The binder covered a patch of an actinomycete flavin reductase where several loops run alongside short stretches of strand and the end of a helix. The surface offered exposed backbone, a few small or hydrophobic side chains, and a scattering of charged ones.

The target sequence was: MTVAVSSHSATSSATGIAPGRFKQAFRRYPAGVVVVTADAGLGPVGFTATSLTSLSLDPPLVSFAIGTTTSSWPHVERSASAVVNFLGADQQALATTFATSGIDRFAAPTNWRRLPQGEPVLDGVAGWMRLDIEQLVPAGDHRIVIARVVDSWLDEGRSPLLFHDGSYLAV

The starting design, an 80-residue helical minibinder, was: MSEGMTEEEQFEALANLVQRLIEESKANPGASAEEANEAVRAALQAFAKSGPSAELFRRVQREIHRRLEAYLEEVERERQ

Predicted starting complex, target first:
């Protein structure tokens, strides 16, 4: 199916494709899995994301999306900095923890530490990037966070974690 | 601490407090950068609870990160 408009009489077509069809289409798109962590002075927060994008080399910019109804949004909105944690292929439990509402994501067994500037970083990850947050851009029920990469670390021996068709996968 | 102060006055007051905490750490031969960082984090936590606007709070954090980074670089140079 390459043109999906005709099979439904749903009223949501006035604003675009129906949400269920939108989600179904994106099940076809594999994504890398990261956890974004931050601390705006009220303790560490973090959330699993599959929306990380490389935007620019000069200056070095990335973007990611965060939903405005999530528990992390009030903290990210107030943060000047964050860390992107690249999850390794064996860290799907960590990805699940940081996607689960209503728990203390930083309690045991989560292993983490602070960078000297105070940002939380997760232990054992495949790498991380430290970010200075530059813009928060409205986009529907989300905000696009645009940030400059100011430091990084990589473990060249780790395979990445992927998300595809509702499941975590190893490469 | 924010009562009756403009946002600019609040920013300057907190930046000055952070600078004093850093200077006290430098003056104490037993002090560590981690102890200074903990004191600054406690000050930020107290400020966060006072209810500043998100924009003011981000501006404060950015200045504090800048000052801490400069301090940490100085400490690293002195260990050589």
């Amino acid at each position: 199916m390459t043109v999906a408009v005709s099979s439904h009489s749903a009223t949501s077509s006035a604003t675009g494709i129906a949400p269920g069809r939108f989600k179904q289409a994106f099940r076809r798109y594999p994504a890398g899995v990261v956890v974004v962590t931050a601390d705006a002075g009220l303790g560490p927060v973090g959330f699993t994301a599959t929306s990380l994008t490389s935007l620019s080399l000069d200056p070095p910019l990335v973007s990611f999306a965060i939903g405005t109804t999530t528990s992390s949004w009030p903290h990210v909105e107030r943060s000047a900095s964050a860390v992107v944690n690249f999850l390794g292929a064996d860290q799907q439990a960590l990805a699940t923890t940081f996607a689960t509402s209503g728990i203390d994501r930083f309690a045991a067994p989560t292993n983490w530490r602070r960078l000297p500037q105070g940002e939380p970083v997760l232990d054992g990850v495949a790498g991380w990037m430290r970010l200075d947050i530059e813009q928060l851009v409205p986009a529907g029920d989300h905000r696009i966070v645009i940030a400059r990469v100011v430091d990084s670390w990589l473990d060249e021996g780790r395979s990445p974690l992927l998300f595809h068709d509702g499941s975590y996968l190893a490469v | 601490m924010s009562e009756g102060m403009t946002e600019e006055e609040q920013f300057e007051a907190l930046a000055n407090l952070v600078q004093r905490l850093i200077e006290e750490s430098k003056a104490n031969p037993g002090a560590s950068a981690e102890e200074a960082n903990e004191a600054v984090r406690a000050a930020l936590q107290a400020f966060a609870k006072s209810g500043p606007s998100a924009e003011l709070f981000r501006r404060v954090q950015r200045e504090i990160h800048r000052r801490l980074e400069a301090y940490l670089e100085e400490v690293e140079r002195e260990r050589q």

Every structure and every rise or fall in binding was computed, and none was checked by experiment. Each mutant was built on, and compared with, the best design so far, which I call the parent. All swaps were in the binder, whose second and third helices faced the target.

The first mutant was N37D/R41N/Q61R/E69A. On helix 2, N37 had hydrogen-bonded to the backbone of target P116, and R41 had lain against the like-charged target R114. On helix 3, Q61 had bonded to the backbone of target R78 and A80, and E69 had formed a salt bridge with target R130. The mutant ranked worse. It could not be placed reliably on the target, perhaps because several polar contacts were disturbed at once.

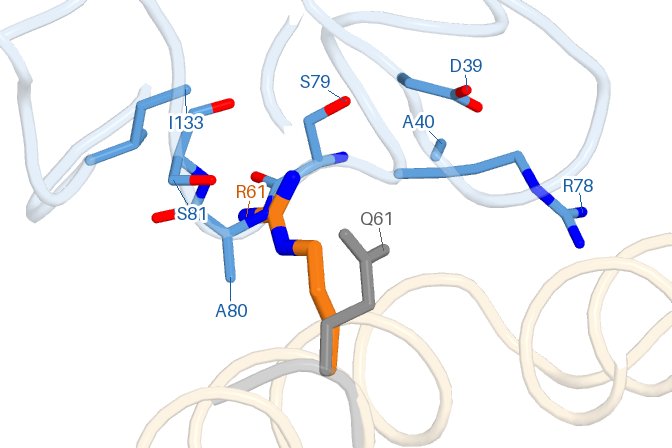
Q61R laid onto the parent's pose near target D39, A40 and R78 to S81, with the old side chain gray, the new one orange and target residues blue. Dashes in these pictures mark polar contacts in a single prediction; the text follows the consensus of the predictions, so the two can differ.

Q61M changed only the glutamine, which had nestled against target A40, S79 and A80 while making its backbone bonds. Computed binding went down, and no dependable pose emerged. Methionine has a similar length but lacks the amide, so I infer that this site favored a side chain able to hydrogen-bond to the loop backbone.

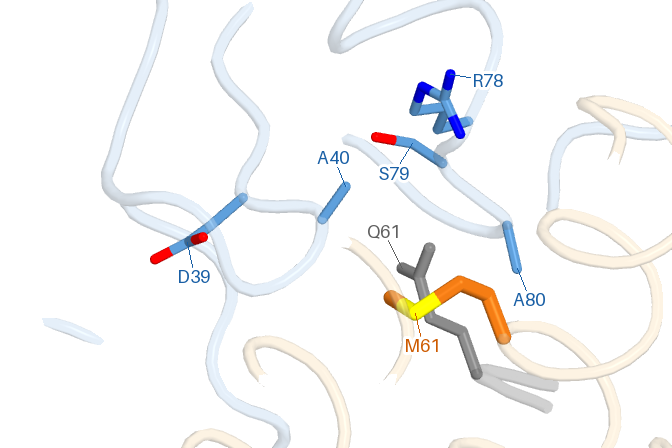
Q61M beside target D39, A40, R78, S79 and A80.

R41E/A48R/F57G/E69K reversed the charges facing target R114 and R130, and also replaced A48, which had touched target L42, and F57, which had rested on target A40 and R78. The combination was predicted to be deleterious. Its placement was uncertain, though a glycine at 57 would both remove an aromatic contact and tend to loosen the helix.

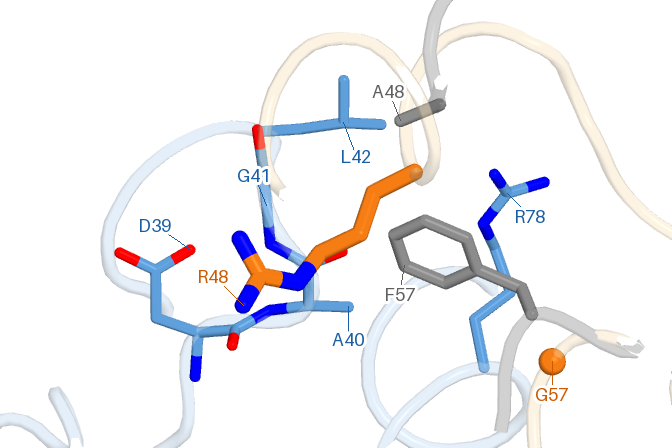
A48R and F57G superimposed on the parent's pose, with target D39 to L42 and R78.

In L21H/N37I/Q45E/F57L, L21 on helix 1 had made no steady target contact, and Q45 had only grazed target G41 and L42. N37 had supplied the bond to target P116, and F57 the ring against target A40 and R78. Predicted affinity decreased. With no trustworthy complex, I could not separate changes at the interface from a possible disturbance of the binder's own fold.

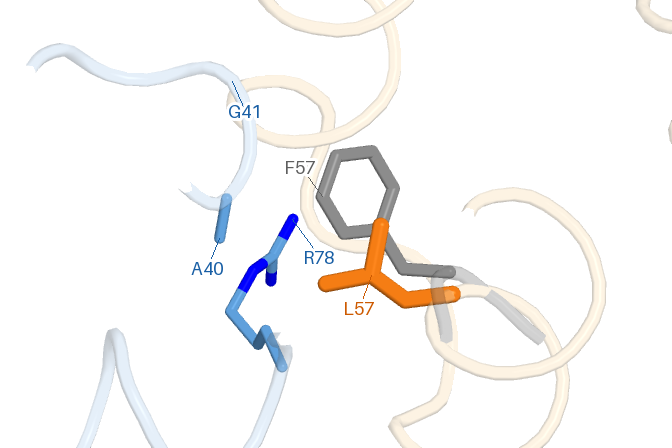
F57L laid onto the parent's pose beside target A40, G41 and R78.

E69T replaced the helix 3 glutamate that had paired with target R130. This mutant ranked better and became the parent. The threonine hydrogen-bonded to target Q117, while binder A54 gained contact with target R78 and binder Q61 gained a bond to the backbone of target D39. An exposed salt bridge often contributes little, and a short, neutral polar residue may have let the helix settle more favorably.

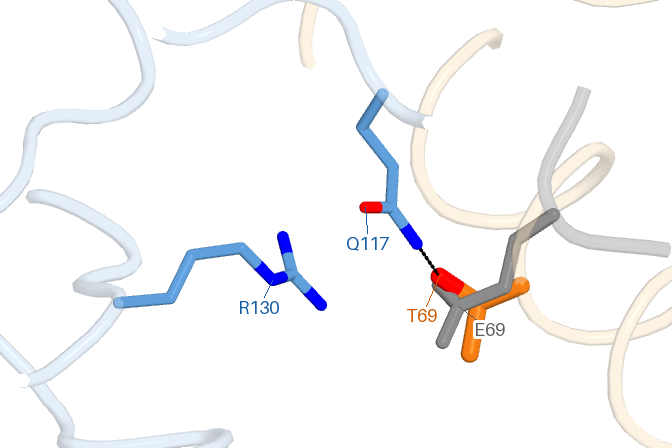
E69T with target Q117 and R130.

K49R/F57K/R58Q/Q61E altered K49, which had brushed target L42, and a cluster on helix 3. There F57 had contacted target A40, R58 had bonded to the backbone of target E77 and S79, and Q61 to that of target D39 and A80. Computed binding fell sharply, leaving no credible pose. Changing so many of the groups that met these loops was the likely cause.

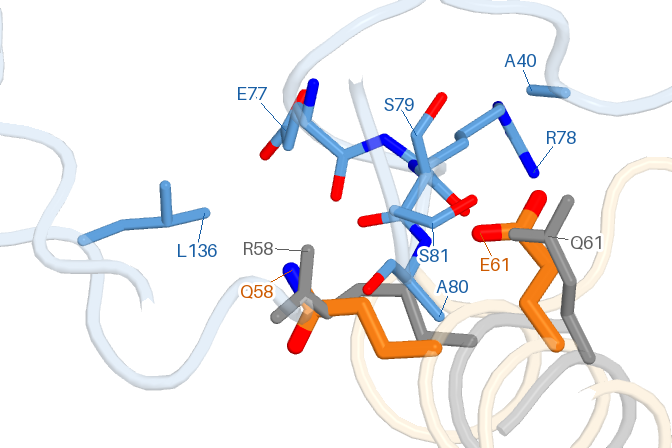
R58Q and Q61E overlaid on the parent's pose, with target A40, E77 to S81 and L136.

R58Q alone shortened and neutralized the arginine, which had lain along target R78 and S79 besides making those backbone bonds. It was predicted to be strongly deleterious, and its position on the target was unresolved. Glutamine can donate hydrogen bonds, but it probably lacked the reach and positive charge that suited the carbonyls at the end of the target helix.

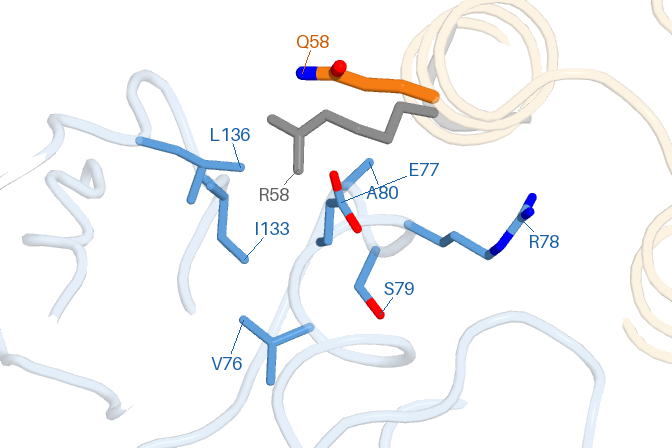
R58Q on the parent's pose, among target V76 to A80, I133 and L136.

P52V lay in the loop between binder helices 2 and 3, where the proline's backbone had hydrogen-bonded to target R78. The swap was expected to hurt. No reliable complex was obtained, but since valine retains the backbone carbonyl, proline's contribution may have been to hold the turn in shape.

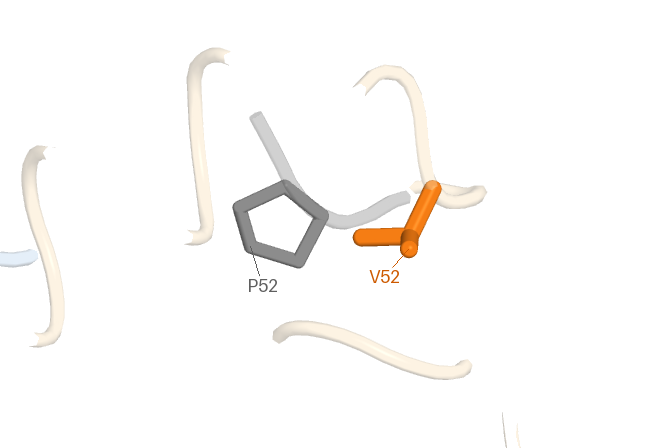
P52V, with no target residue near enough to be drawn.

K49Y put an aromatic ring on helix 2, where lysine had made only glancing contact with target L42. Predicted affinity increased greatly, and the swap was carried forward with E69T. The tyrosine packed against target L42, and farther away binder H65 gained a hydrogen bond to target S81. A broad ring plausibly covered the leucine better than a flexible, charged chain had.

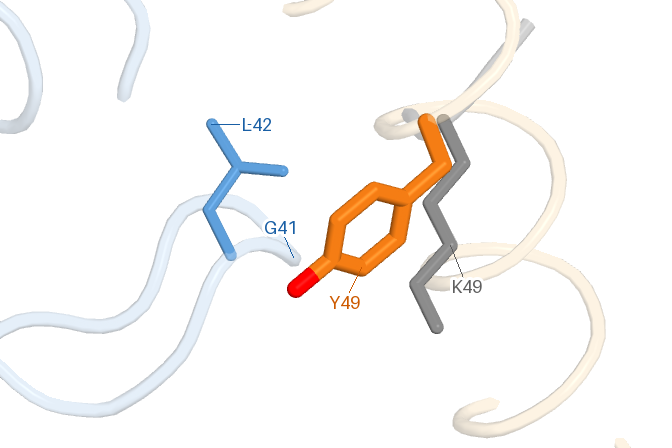
K49Y next to target G41 and L42.

A54R/Q61D/L72M ran the length of helix 3. A54 had sat against target R78, Q61 had bonded to the backbone of target D39 and A80, and L72 had rested on target P116. The mutant ranked far worse and had no well-defined pose. Arginine near target R78 and aspartate near target D39 could each have been repelled, although neither was tested alone.

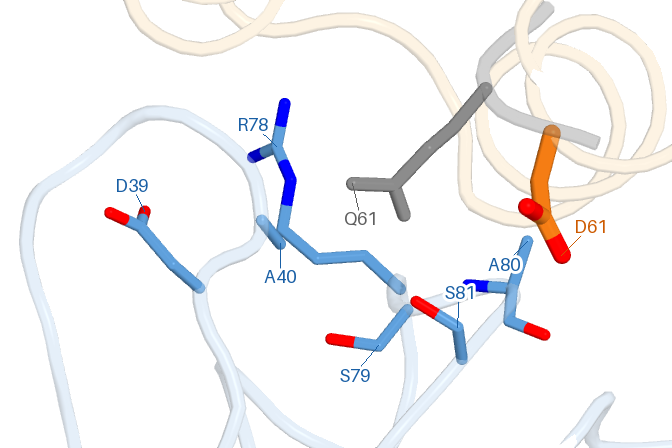
Q61D placed on the parent's pose near target D39, A40 and R78 to S81.

R41E/R62A/L68F/L72F replaced the arginine beside target R114, the arginine bonded to the backbone of target I133, and two leucines, L68 skimming target Q117 and L72 contacting target P116. Computed binding dropped steeply, with no convincing placement. Glutamate opposite R114 looked attractive on charge alone, but any benefit may have been outweighed by the loss of the R62 side chain or the bulk of the new rings.

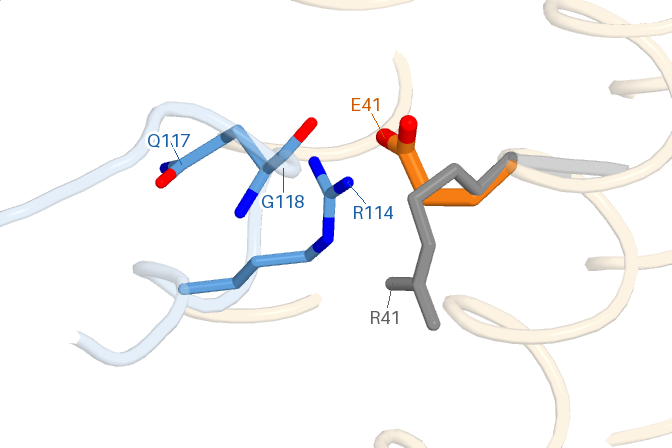
R41E superimposed on the parent's pose with target R114, Q117 and G118.

In P52T/A54L/Q61K/L68V, P52 and A54 had both lain by target R78, the proline only marginally. Q61 had held the backbone of target D39 and A80, and L68 had just reached target Q117. These swaps were expected to hurt considerably. The complex was too uncertain to read, but positions 52 and 61 had each already proved sensitive to a single swap.

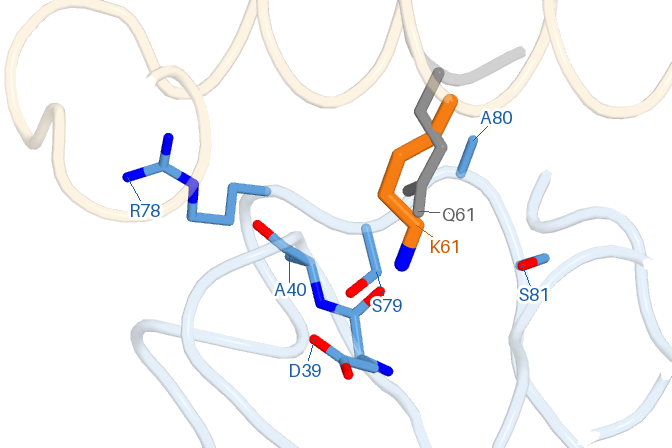
Q61K laid onto the parent's pose beside target D39, A40 and R78 to S81.

A48H enlarged a helix 2 alanine that had fitted against target G41 and L42. It ranked far worse. The histidine still touched target L42, and binder F57 now did too, but binder Y49 lost its contact there. Binder R58 also shifted, giving up target A80 and the E77 backbone for bonds to the backbone of target S79 and I133. In this parent, the larger side chain seems to have unsettled its neighbors.

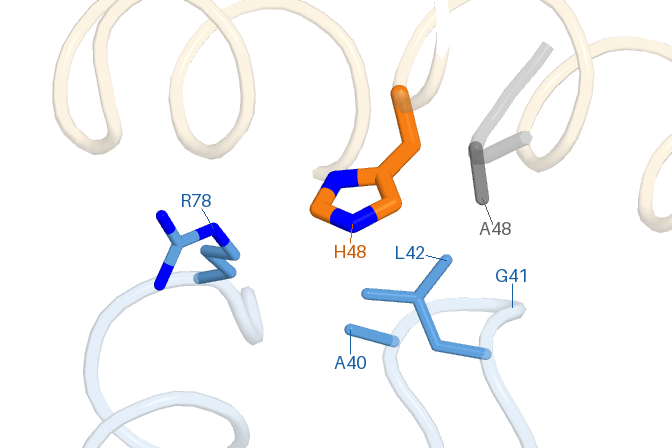
A48H with target A40, G41, L42 and R78.

A48L/Y49I/R62K/H65Y changed both residues that had covered target L42, along with R62, bonded to the backbone of target I133, and H65, bonded to target S81 and the backbone of target Q117. Predicted affinity decreased markedly, and no pose could be trusted. Keeping hydrophobic residues near L42 was apparently insufficient when their shapes and the polar groups on helix 3 changed together.

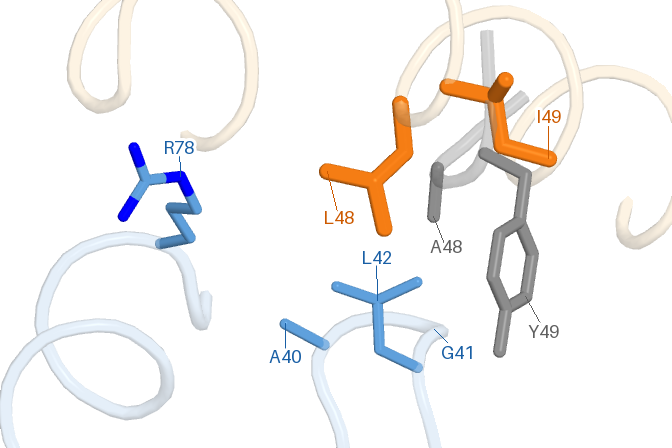
A48L and Y49I near target A40, G41, L42 and R78.

A54Y/F57Y/L72R replaced three nonpolar residues on helix 3: A54 against target R78, F57 against target A40 and R78, and L72 against target P116. Computed binding went down a long way. Without a reliable structure, I can only suggest crowding near target R78, or a poor match between arginine and the target's proline.

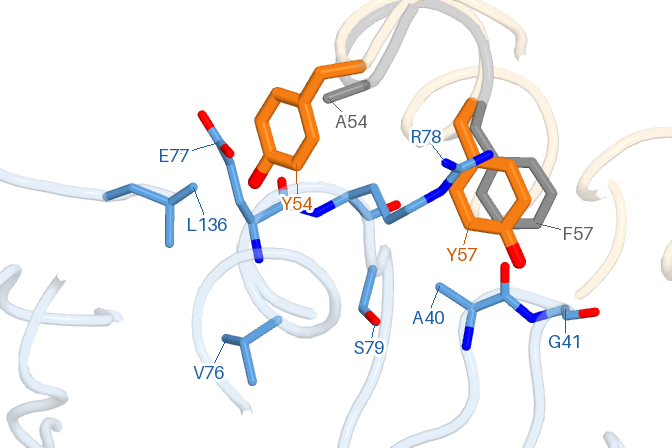
F57Y and A54Y overlaid on the parent's pose, with target A40, G41, V76 to S79 and L136.

P52Y/R58P/L68R altered the light contacts of P52 with target R78 and of L68 with target Q117. It also removed R58, which had bonded to the backbone of target E77 and lain over target S79 and A80. The set was predicted to be highly deleterious and gave no settled pose. Proline was the natural suspect, since it both strains a helix and lacks arginine's hydrogen-bond donors.

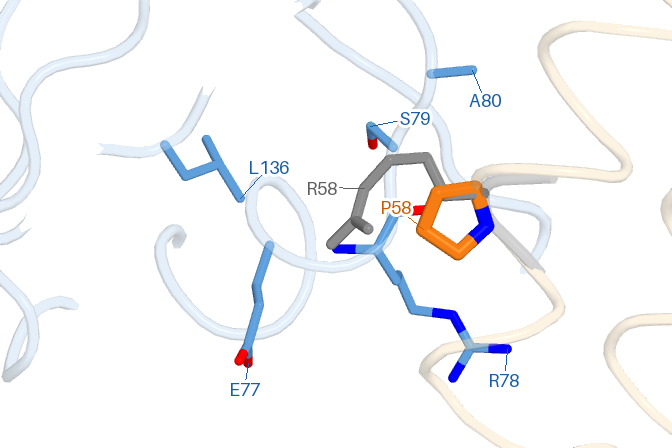
R58P on the parent's pose beside target E77 to A80 and L136.

In V40I/Q45R/A48H/Q61H, binder V40 had had no steady target contact, Q45 had grazed target G41, A48 had fitted against target G41 and L42, and Q61 had bonded to the backbone of target D39 and A80. Computed binding went up, and all four swaps entered the parent. H61 kept the A80 backbone bond and lay against target A40 and A80, consistent with a need for hydrogen bonding there. H48 touched target L42 and R78, R45 only brushed the target loop, and I40 still lacked a steady contact.

Elsewhere, binder R41 and L44 gained contact with target G41, and F57 with target L42. Binder Y49 left target L42, R58 left target A80, and H65 lost its bond to target S81. Since A48H alone had been strongly deleterious, its companions presumably accommodated it or compensated for it, but no single swap could be credited.

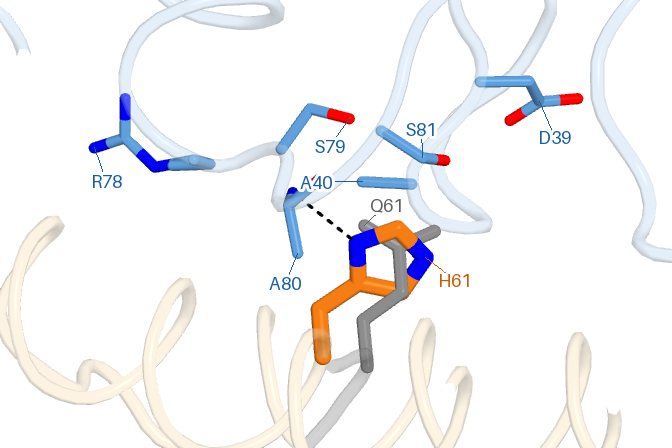
Q61H among target D39, A40 and R78 to S81.

A15V/A33I/H65Q changed two alanines, on helices 1 and 2, that had no steady target contact, and a histidine that had touched target S81 and Q117 and hydrogen-bonded to target E119. The mutant was predicted to be beneficial and was kept. Q65 retained the E119 bond, I33 just reached target P116, V15 made no steady contact, and binder R58 regained target A80. These small changes in contact did not clearly explain the gain.

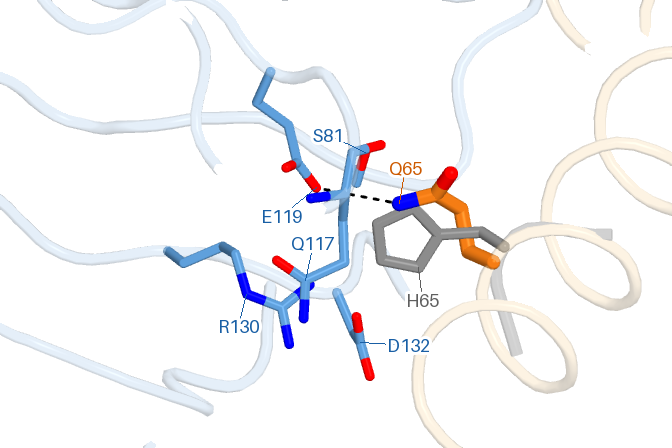
H65Q with target S81, Q117, E119, R130 and D132.

The best design overall thus carried A15V/A33I/V40I/Q45R/A48H/K49Y/Q61H/H65Q/E69T. It ranked far better than the start, and its interface was predicted with confidence.

Its sequence was: MSEGMTEEEQFEALVNLVQRLIEESKANPGASIEEANEAIRAALRAFHYSGPSAELFRRVHREIQRRLTAYLEEVERERQ

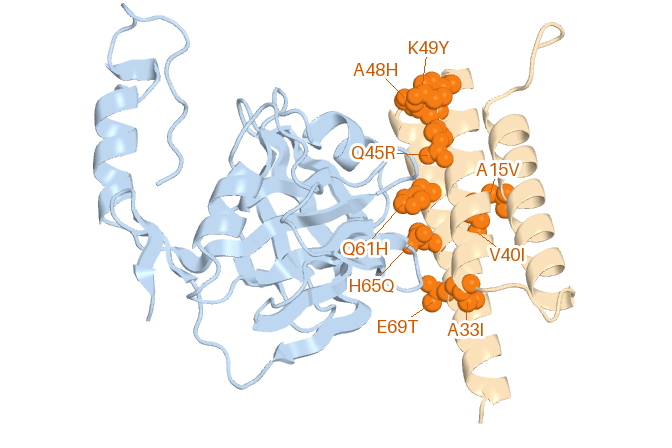
The whole final complex, with the target pale blue, the binder pale orange and side chains that differ from the start as orange spheres.

Taken together, the predictions favored a binder that hydrogen-bonded to the target's exposed backbone and packed closely around those bonds. On helix 3, that meant a long arginine at 58 reaching target E77, and glutamine or histidine at 61 bonding to target A80. Single swaps supported the importance of both positions. Around them, with less direct evidence, were R62 bonding to target I133, a small A54 and an aromatic F57 by target R78, a polar residue at 65 facing target E119, and leucines at 68 and 72 over target Q117 and P116. At 69, threonine was preferred to the salt-bridging glutamate.

On helix 2, the best model had N37 and R45 bonding to the backbone of target P116 and G41, respectively, with R41, L44 and H48 covering target G41 and L42. Tyrosine was strongly favored over lysine at 49, although its contact did not persist, and histidine at 48 appeared in a better design only alongside other swaps. The predictions argued against shortening R58, putting methionine at 61 or replacing the loop proline at 52. Charged residues at 61, bulky ones at 54 and replacements of F57 or L72 also looked best avoided, though these were seen only in combinations.